Mutating a minibinder against Cas6

The target is the bacterial CRISPR-associated endoribonuclease Cas6.

Target sequence: MFPPSDLHLYAVVFRLSALHPGAIPGDHGDQARAALFDLIQRGDFPLAQRLHDLNDHKPYTISLLEGGKRGADRALHFGTGITAHWRFTLLHEPAFEALLKRYLLSRELPHIRIGALEFAITDAFASGRSHPESGYTALADLQTRWNQATESLPPAFILEFCSPTGFNLGQDKTTGERRWRALPEPRLIFSALRKKWARLGGIDPGDDFDQWVEAHVEAEPMHLETRTVLVERRPLRGFVGRVRFRVRGDSKWWAVVHLLADLAFWTGIGYQTTRGMGQVRRISE

Starting binder sequence: MSQNEEFVIKMLFMNDDPSEDAAHFAFIILKLMEEQVKSSSSDSPEDHELLDKAEDVLEEIDSMVKEGKSPEEIKDILEDMLEEYDKYLE

Predicted structure:
């Protein structure tokens, strides 16, 4: 239904200040998603409805709040005035414009409600120079950034999986139960990223790429653990930590792997990136 | 400028951004302003005058990028246009 992405992708970070003491679920992805829709609909109600009705391939991602105190009850606790940071990405330029309409054309101060708590937005960052987890990029720049000789490309890179990441492999044909993978398998990671890239309008190397990744890209976990997260009241296992990826042998698509590693900053990896799962960043060695 | 306009400017414009980035965000803001004028008005001479000024600012910003002007200079001309828009609303 939605067209491929416009020319640009956006990562926005809000600094929030709690207006009241209280607690929210530690796994508040559903509540954070509702908050993003509230913001978008105030600027463009038809767009928010279209985004809400999407079944697949949602042009946004949402992180959980960073801040407050995590208690033994696994809830996130805030006192009045306690700061949090909230990151989300918009992979559809009209959604970013809807945020700007809300703030530019409105006389109300923006408030964010996550579960039972309300927050003031005290700062916002959309430039990578203002906050390292914010920024914007042209889709075309991602596509061309790594167009260079293979010998000049770094032969390895590290991804940090900042929130639980996992993959839905469909239903078992015998039992009907969900097949699930919570391991950083290169084929699963880069095939998912390739498909997101193609849906955004990027050049798709196709299914042969997936088989090449399995043969030639190795994962070297540096630190990895598994956590359970509640998403829509379902427990999902996901991995967090740092994984090094390295090319071996044939390097014909290694530039594409670098491209997809950069894409992950905007799209996340795996299942439920719209509810806090699969948030990742590339880190320097 | 209004509090919300100041918030948006602070969100989008940084001292050390490339001038192309500043121009990109200025274009988005001016486009949204023009859409608001076109959607809420009845084609008055005042509407035409404001839209003409916005188009002039767009052309000036494009020239400023080509001339190597700073992102701060681009922000300043945008802020001047937002003040014109605020007067139009009052």
């Amino acid at each position: 239904m939605f067209p491929p992405s416009d020319l640009h992708l956006y990562a926005v970070v809000f600094r929030l200040s709690a207006l009241h003491p209280g607690a929210i679920p530690g796994d508040h992805g559903d509540q954070a998603r509702a908050a993003l829709f509230d913001l978008i609909q105030r600027g463009d109600f038809p767009l928010a409805q279209r985004l809400h009705d999407l079944n697949d391939h949602k042009p946004y991602t949402i992180s959980l709040l960073e801040g407050g105190k995590r208690g033994a009850d696994r809830a996130l606790h805030f006192g009045t005035g306690i700061t949090a940071h909230w990151r989300f990405t918009l992979l559809h330029e009209p959604a970013f414009e809807a945020l700007l309409k809300r703030y530019l054309l409105s006389r109300e101060l923006p408030h964010i409600r996550i579960g039972a708590l309300e927050f003031a937005i005290t700062d916002a960052f959309a430039s990578g120079r203002s906050h390292p987890e914010s920024g914007y990029t042209a889709l075309a720049d991602l596509q061309t950034r790594w167009n260079q000789a293979t010998e000049s490309l770094p032969p390895a890179f590290i991804l940090e999986f900042c929130s639980p990441t996992g993959f839905n492999l469909g239903q078992d044909k015998t039992t009907g139960e969900r097949r699930w993978r919570a391991l950083p398998e290169p084929r699963l990671i880069f095939s998912a990223l390739r498909k997101k890239w193609a849906r955004l309008g990027g050049i798709d190397p196709g299914d042969d790429f997936d088989q090449w990744v399995e043969a030639h890209v190795e994962a070297e976990p540096m630190h990895l653990e598994t956590r359970t997260v509640l998403v829509e009241r379902r427990p999902l296992r996901g991995f967090v930590g740092r994984v090094r990826f390295r090319v071996r042998g044939d390097s014909k698509w290694w530039a594409v792997v670098h491209l997809l590693a950069d894409l992950a900053f905007w799209t996340g990896i795996g299942y439920q990136t719209t509810r806090g799962m699969g948030q990742v960043r590339r880190i320097s060695e | 400028m209004s509090q919300n306009e100041e918030f948006v400017i602070k969100m989008l414009f940084m001292n050390d951004d490339p001038s192309e980035d500043a121009a990109h965000f200025a274009f988005i803001i001016l486009k949204l302003m023009e859409e608001q004028v076109k959607s809420s008005s009845s084609d008055s001479p005042e509407d035409h005058e404001l839209l003409d000024k916005a188009e002039d600012v767009l052309e000036e910003i494009d020239s400023m990028v080509k001339e190597g002007k700073s992102p701060e200079e681009i922000k300043d001309i945008l802020e001047d246009m937002l003040e014109e828009y605020d007067k139009y609303l009052e």

All structures and effects on binding here are a model's predictions, plausible perhaps, but not measurements.

What does Ile28Tyr do in the starting binder's second helix?

Result: It is predicted to diminish binding sharply. Ile28 only grazes target Tyr10, Glu93, Phe96, Glu97 and Leu100, and with tyrosine no reliable complex emerges. The larger ring probably lacks room. The starting binder remains the working design.

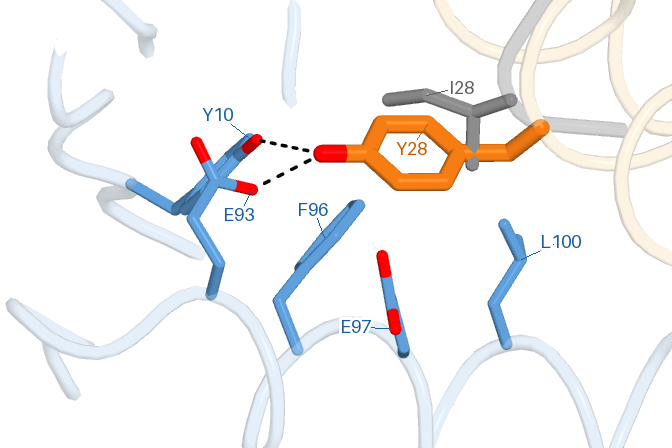
Ile28Tyr near target Tyr10, Phe96 and Leu100, with the old side chain gray, the new one orange and target residues blue. These views use one predicted model apiece and draw its polar contacts as dashes; only those that persist from model to model count as bonds in the text.

How does Met14Pro, in the loop after the binder's first helix, fare?

Result: Affinity is expected to rise. Met14 lay against target Ser130, while proline touches both Ser127 and Ser130. Its rigid ring may also steady the loop. This becomes the working design.

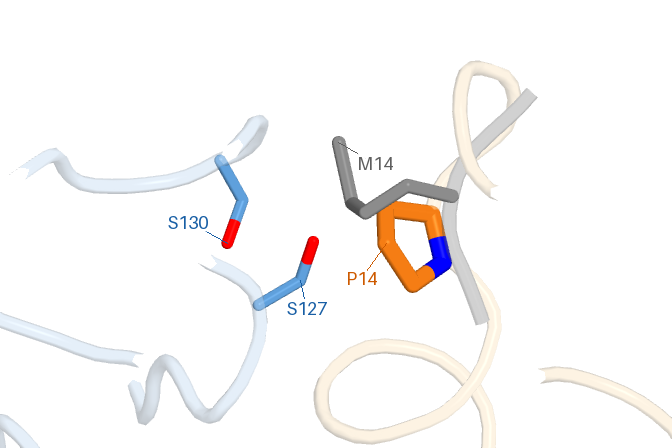
Met14Pro beside target Ser127 and Ser130.

What follows from Asn4Ala, Asp16Gln and Leu89Arg?

Result: Predicted binding falls steeply, and the variant is dropped. Alanine cannot make the first-helix Asn4's hydrogen bonds to the backbone of target Tyr103, Ser106 and Glu108. Binder Asp16 merely brushed target Arg129, and Leu89 had no lasting contact. Without a dependable pose, the cause stays open.

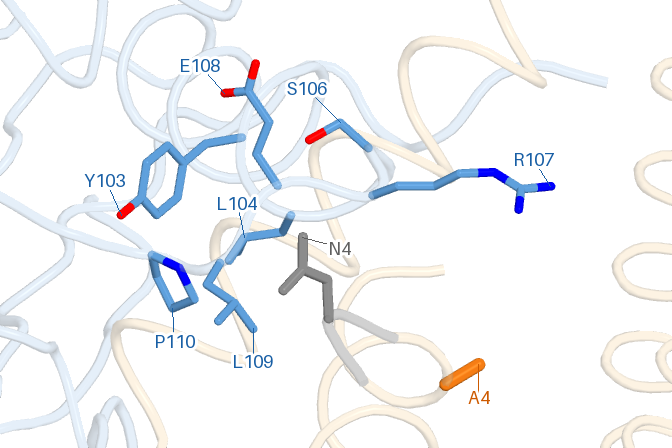
Asn4Ala near target Tyr103, Ser106 and Glu108, with the variant superimposed on the earlier pose.

What about Phe7Gln in the first helix, with Asn15Gly and Asp16Gln in the loop?

Result: These are expected to reduce affinity greatly and are not kept. No convincing complex forms. Phe7 rested on target Ile121, Asp123 and Ala124, whereas the loop residues touched little or nothing. Lost ring packing or a floppier loop could be responsible.

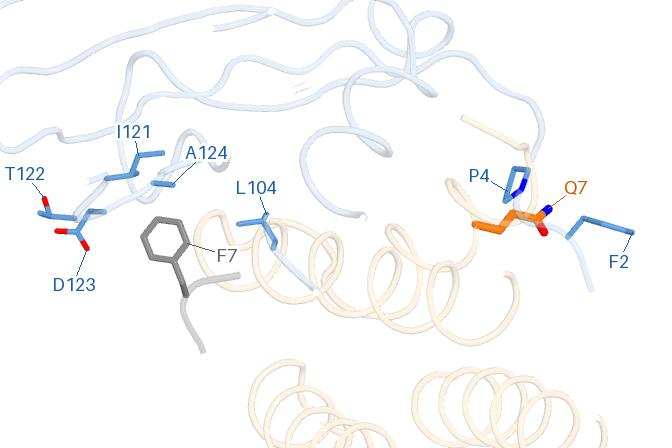
Phe7Gln near target Ile121, Asp123 and Ala124, with the variant superimposed on the earlier pose.

How do Asn4Ser, Phe7Gln and Asp21Thr combine?

Result: The trio is predicted to diminish binding severely and is discarded. It changes three contacts at once: Asn4's hydrogen bonds, Phe7's packing, and the hydrogen bond from second-helix Asp21 to target Tyr136. The binder's placement becomes too uncertain to separate their effects.

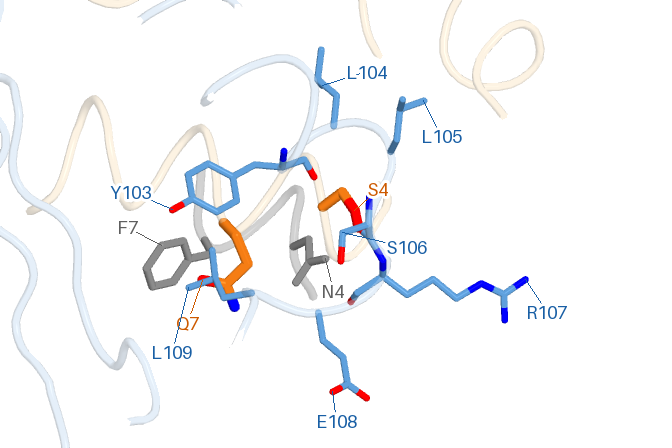
Asn4Ser and Phe7Gln, with target Tyr103, Ser106 and Glu108.

What happens with Asp21Gly, Lys31Leu and Glu35Ala, all in the second helix?

Result: Expected affinity drops far below the working design's, and no trustworthy pose remains. Glu35 had no regular partner, but glycine cannot reproduce Asp21's bond to target Tyr136, nor leucine Lys31's salt bridge to target Glu97. Either loss could matter.

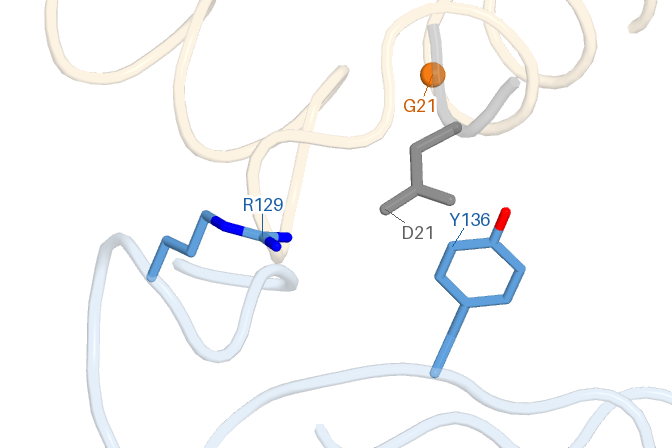
Asp21Gly near target Arg129 and Tyr136, with the variant superimposed on the earlier pose.

What is the effect of Asn4Ala, Val8Leu and Ile77Val?

Result: They are predicted to boost binding, and all enter the working design. Ala4 trades hydrogen bonds for packing against target Tyr103, so asparagine is dispensable here. In the same helix, Val8 touched target Leu104, while the longer Leu8 also reaches Leu100 and Tyr103. Position 77 stays off the interface, and binder Phe7 gains target Leu109. Fuller hydrophobic coverage is a plausible explanation, though no mutation is isolated.

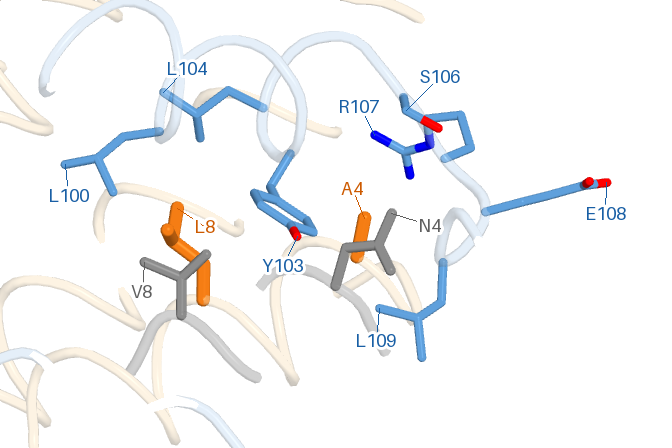
Asn4Ala and Val8Leu beside target Leu100, Tyr103 and Leu104.

How does the second helix respond to Asp21Ile, Leu32Tyr and Gln36Tyr?

Result: A large loss of affinity is expected, so the working design stands. Leu32 nestled among target Glu97, Leu100, Lys101 and Leu104, and Gln36 against Leu105. Two tyrosines may crowd this helical surface, while isoleucine cannot hydrogen-bond to target Tyr136. No credible pose is available to check this.

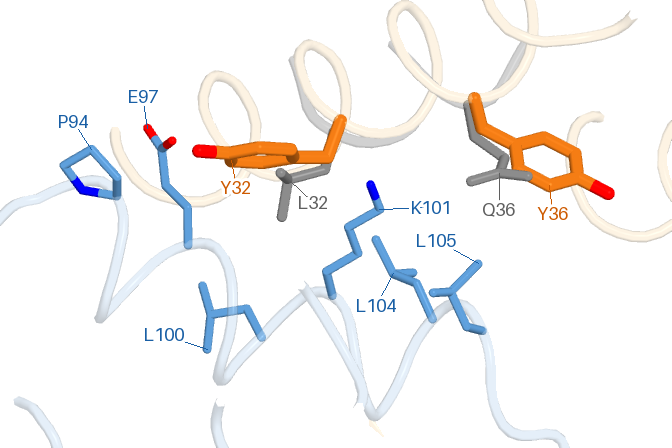
Leu32Tyr and Gln36Tyr near target Leu100, Lys101 and Leu105, with the variant superimposed on the earlier pose.

What comes of Ala4Met, Phe25Glu and Gln36Tyr?

Result: This variant is predicted to diminish binding greatly and is set aside, lacking a reliable pose. Second-helix Phe25 sat against target Phe96 and Tyr136, an aromatic patch likely to disfavor a charge. Added bulk beside target Tyr103 and Leu105 may also contribute.

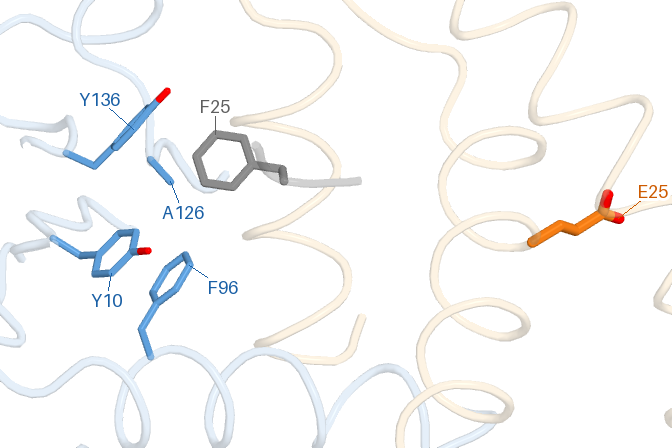
Phe25Glu near target Phe96 and Tyr136, with the variant superimposed on the earlier pose.

What do Met11Phe, Glu20His and Leu30Ile do?

Result: They are expected to reduce affinity substantially and are not adopted. In the first helix, Phe11 keeps methionine's contacts with target Val12 and Ala124 but exchanges Ala126 for Leu100. Positions 20 and 30 remain marginal. Binder Asp21 gains a salt bridge to target Arg129, while Lys31 loses its bridge to Glu97. The rigid ring may shift how the helices sit.

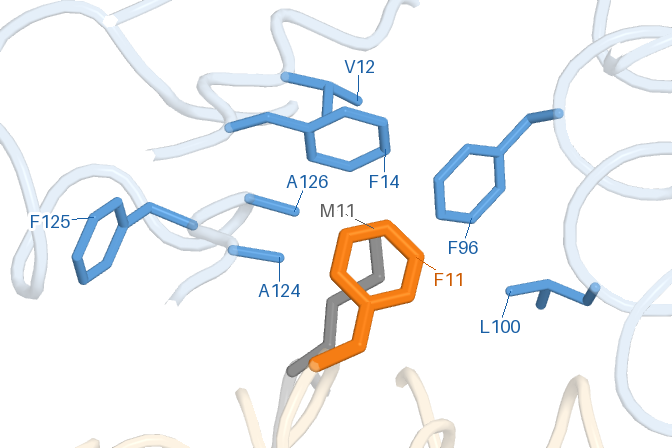
Met11Phe among target Val12, Leu100, Ala124 and Ala126.

How do Glu5Gln, Leu12Glu and Leu89Asn fare?

Result: Binding is predicted to weaken greatly, leaving the working design unchanged. The binder shifts, and first-helix position 12 abandons target Leu100 for a salt bridge with Arg129. Gln5 loses glutamate's faint contact with target Tyr103, and Asn89 gains a backbone hydrogen bond to target Arg107. The new polar contacts apparently cannot replace the original packing.

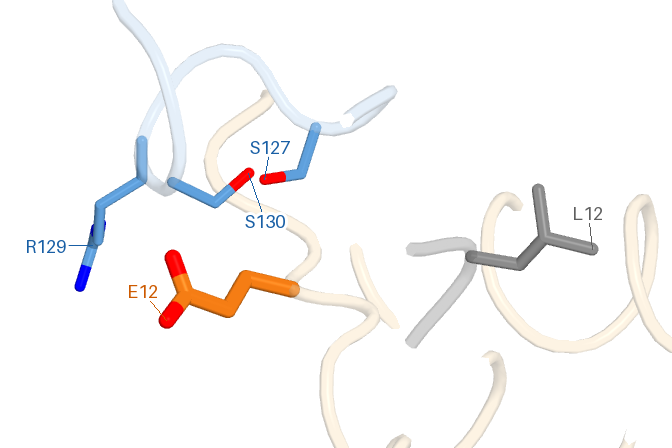
Leu12Glu near target Ser127, Arg129 and Ser130, with the old binder superimposed on the new pose.

What results from Glu5Gln, Phe7Gln and Tyr85Phe?

Result: Together they are expected to enhance affinity, giving a new working design. Gln5 touches target Leu104 and hydrogen-bonds to its backbone. Gln7 keeps phenylalanine's packing on target Tyr103, Leu109 and Ala124, adding hydrogen bonds to Tyr103 and the Ile121 backbone. In the fourth helix, Tyr85 lacked a lasting contact, but the less polar Phe85 meets target Leu104 and Leu105. Both glutamines appeared in unfavorable variants, so their value may depend on the accompanying residues.

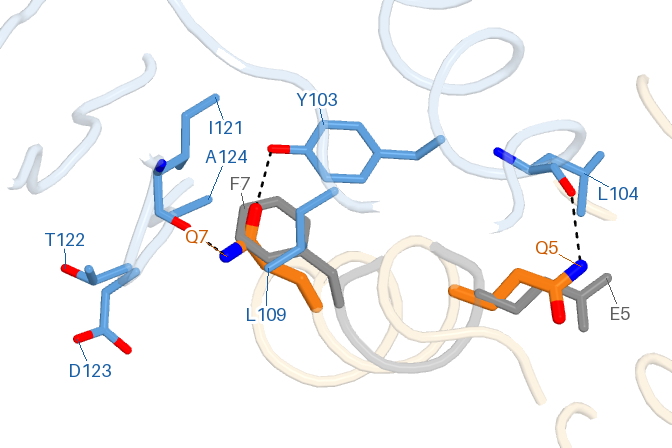
Phe7Gln and Glu5Gln beside target Tyr103, Leu104 and Ile121.

What about Leu30Asp, Lys31Val and Leu32Arg in the second helix?

Result: Predicted affinity plunges, and the variant, with no dependable pose, is dropped. Leu30 was off the interface, but valine cannot retain Lys31's bridge to target Glu97. Arginine puts a positive charge where Leu32 touched target Leu100 and Lys101, probably a poor match for both.

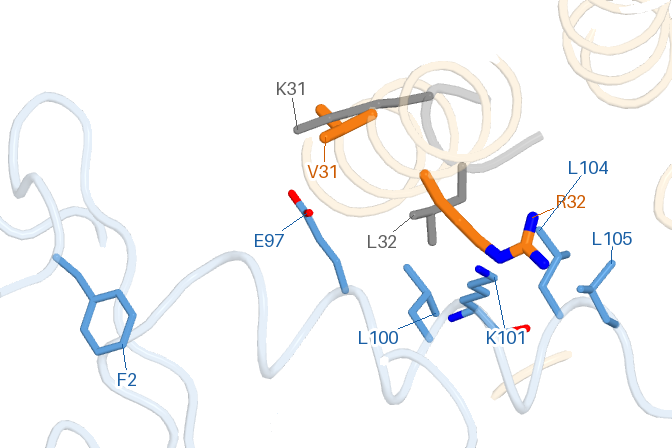
Leu32Arg and Lys31Val near target Glu97, Leu100 and Lys101.

How do Gln5Glu, Ile29Glu and Phe85Leu affect the design?

Result: They are predicted to diminish binding sharply and are not retained. No convincing complex forms. Glutamate lacks the amide that Gln5 offered the backbone of target Leu104. Glu29 brings charge to where second-helix isoleucine met target Leu100, and Leu85 may cover target Leu104 and Leu105 less fully.

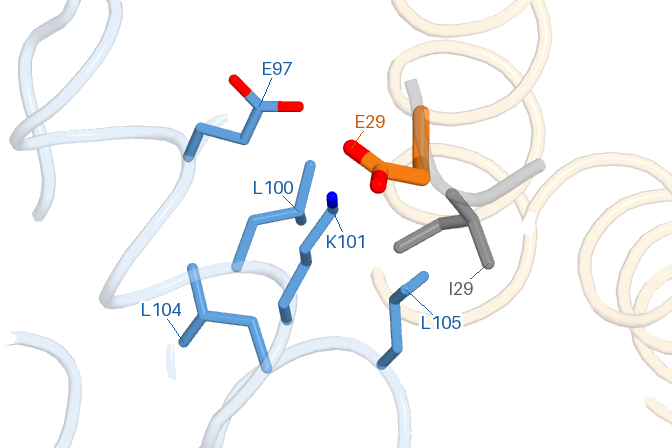
Ile29Glu near target Glu97, Leu100 and Leu104.

What happens with Pro18Tyr in the loop, plus Phe25Met and Leu30Trp?

Result: Affinity is expected to fall markedly, so the working design stays. Tyr18 still touches target Arg129, Met25 still meets target Phe96 and Tyr136, and Trp30 finds no partner. Binder Asp17 loses its hydrogen bond to target Ser127 and Ile29 its contact with Leu100, but other contacts appear. These changes do not clearly explain so large a drop.

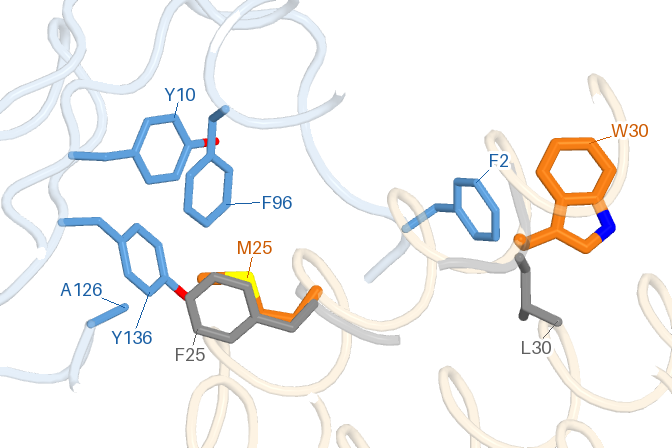
Phe25Met and Leu30Trp, with target Phe2, Phe96 and Tyr136.

What is the effect of Met11Ile, Leu32Glu and Glu34Leu?

Result: The combination is expected to reduce affinity greatly and is discarded. Met11 spanned target Ala124, Phe125 and Ala126, while the shorter, branched isoleucine reaches only Ala124. Glu32 gives up leucine's packing on target Leu100 and Lys101 and approaches Glu97, which probably repels it. Position 34 stays out of contact.

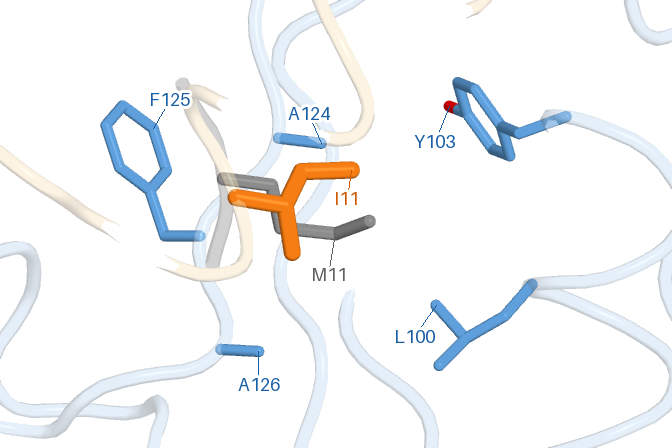
Met11Ile beside target Ala124, Phe125 and Ala126.

The best design overall carries Asn4Ala, Glu5Gln, Phe7Gln, Val8Leu, Met14Pro, Ile77Val and Tyr85Phe. It is predicted to bind far better than the starting binder, with a confidently modelled interface.

Final binder sequence: MSQAQEQLIKMLFPNDDPSEDAAHFAFIILKLMEEQVKSSSSDSPEDHELLDKAEDVLEEIDSMVKEGKSPEEIKDVLEDMLEEFDKYLE

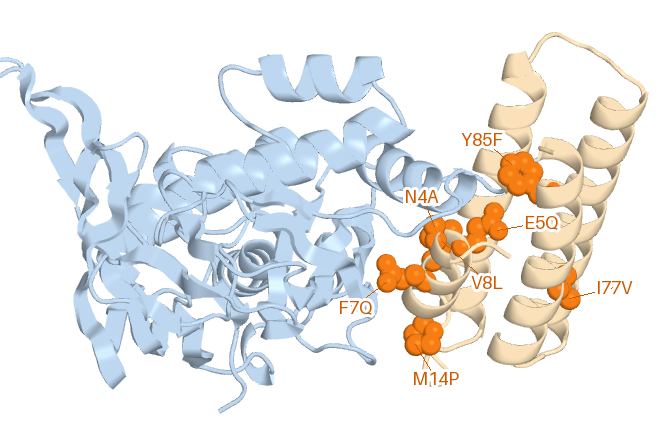
The final complex, with the target pale blue, the binder pale orange and side chains that differ from the start as orange spheres.

The predictions favor hydrophobic coverage of the target helix bearing Phe96, Leu100, Tyr103, Leu104 and Leu105. The binder supplies leucines at 8, 12 and 32, isoleucines at 28 and 29, and phenylalanines at 25 and 85, with a small alanine at 4. Its flexible Met11 reaches target Ala124 through Ala126, and proline suits loop position 14.

Around this patch, the predictions favor matched polar groups. Binder Gln5 and Gln7 hydrogen-bond to the target's backbone, Asp21 pairs with target Arg129 and Tyr136, and His24 with Tyr10. Binder Lys10 and Lys31 offset target Asp123 and Glu97.

They disfavor tyrosine at binder position 28, charges at 12, 25, 29 or 32, and replacing Met11, Asp21 or Lys31. Only the preferences at 14 and 28 rest on single mutations; the others are inferred from combinations and modelled contacts.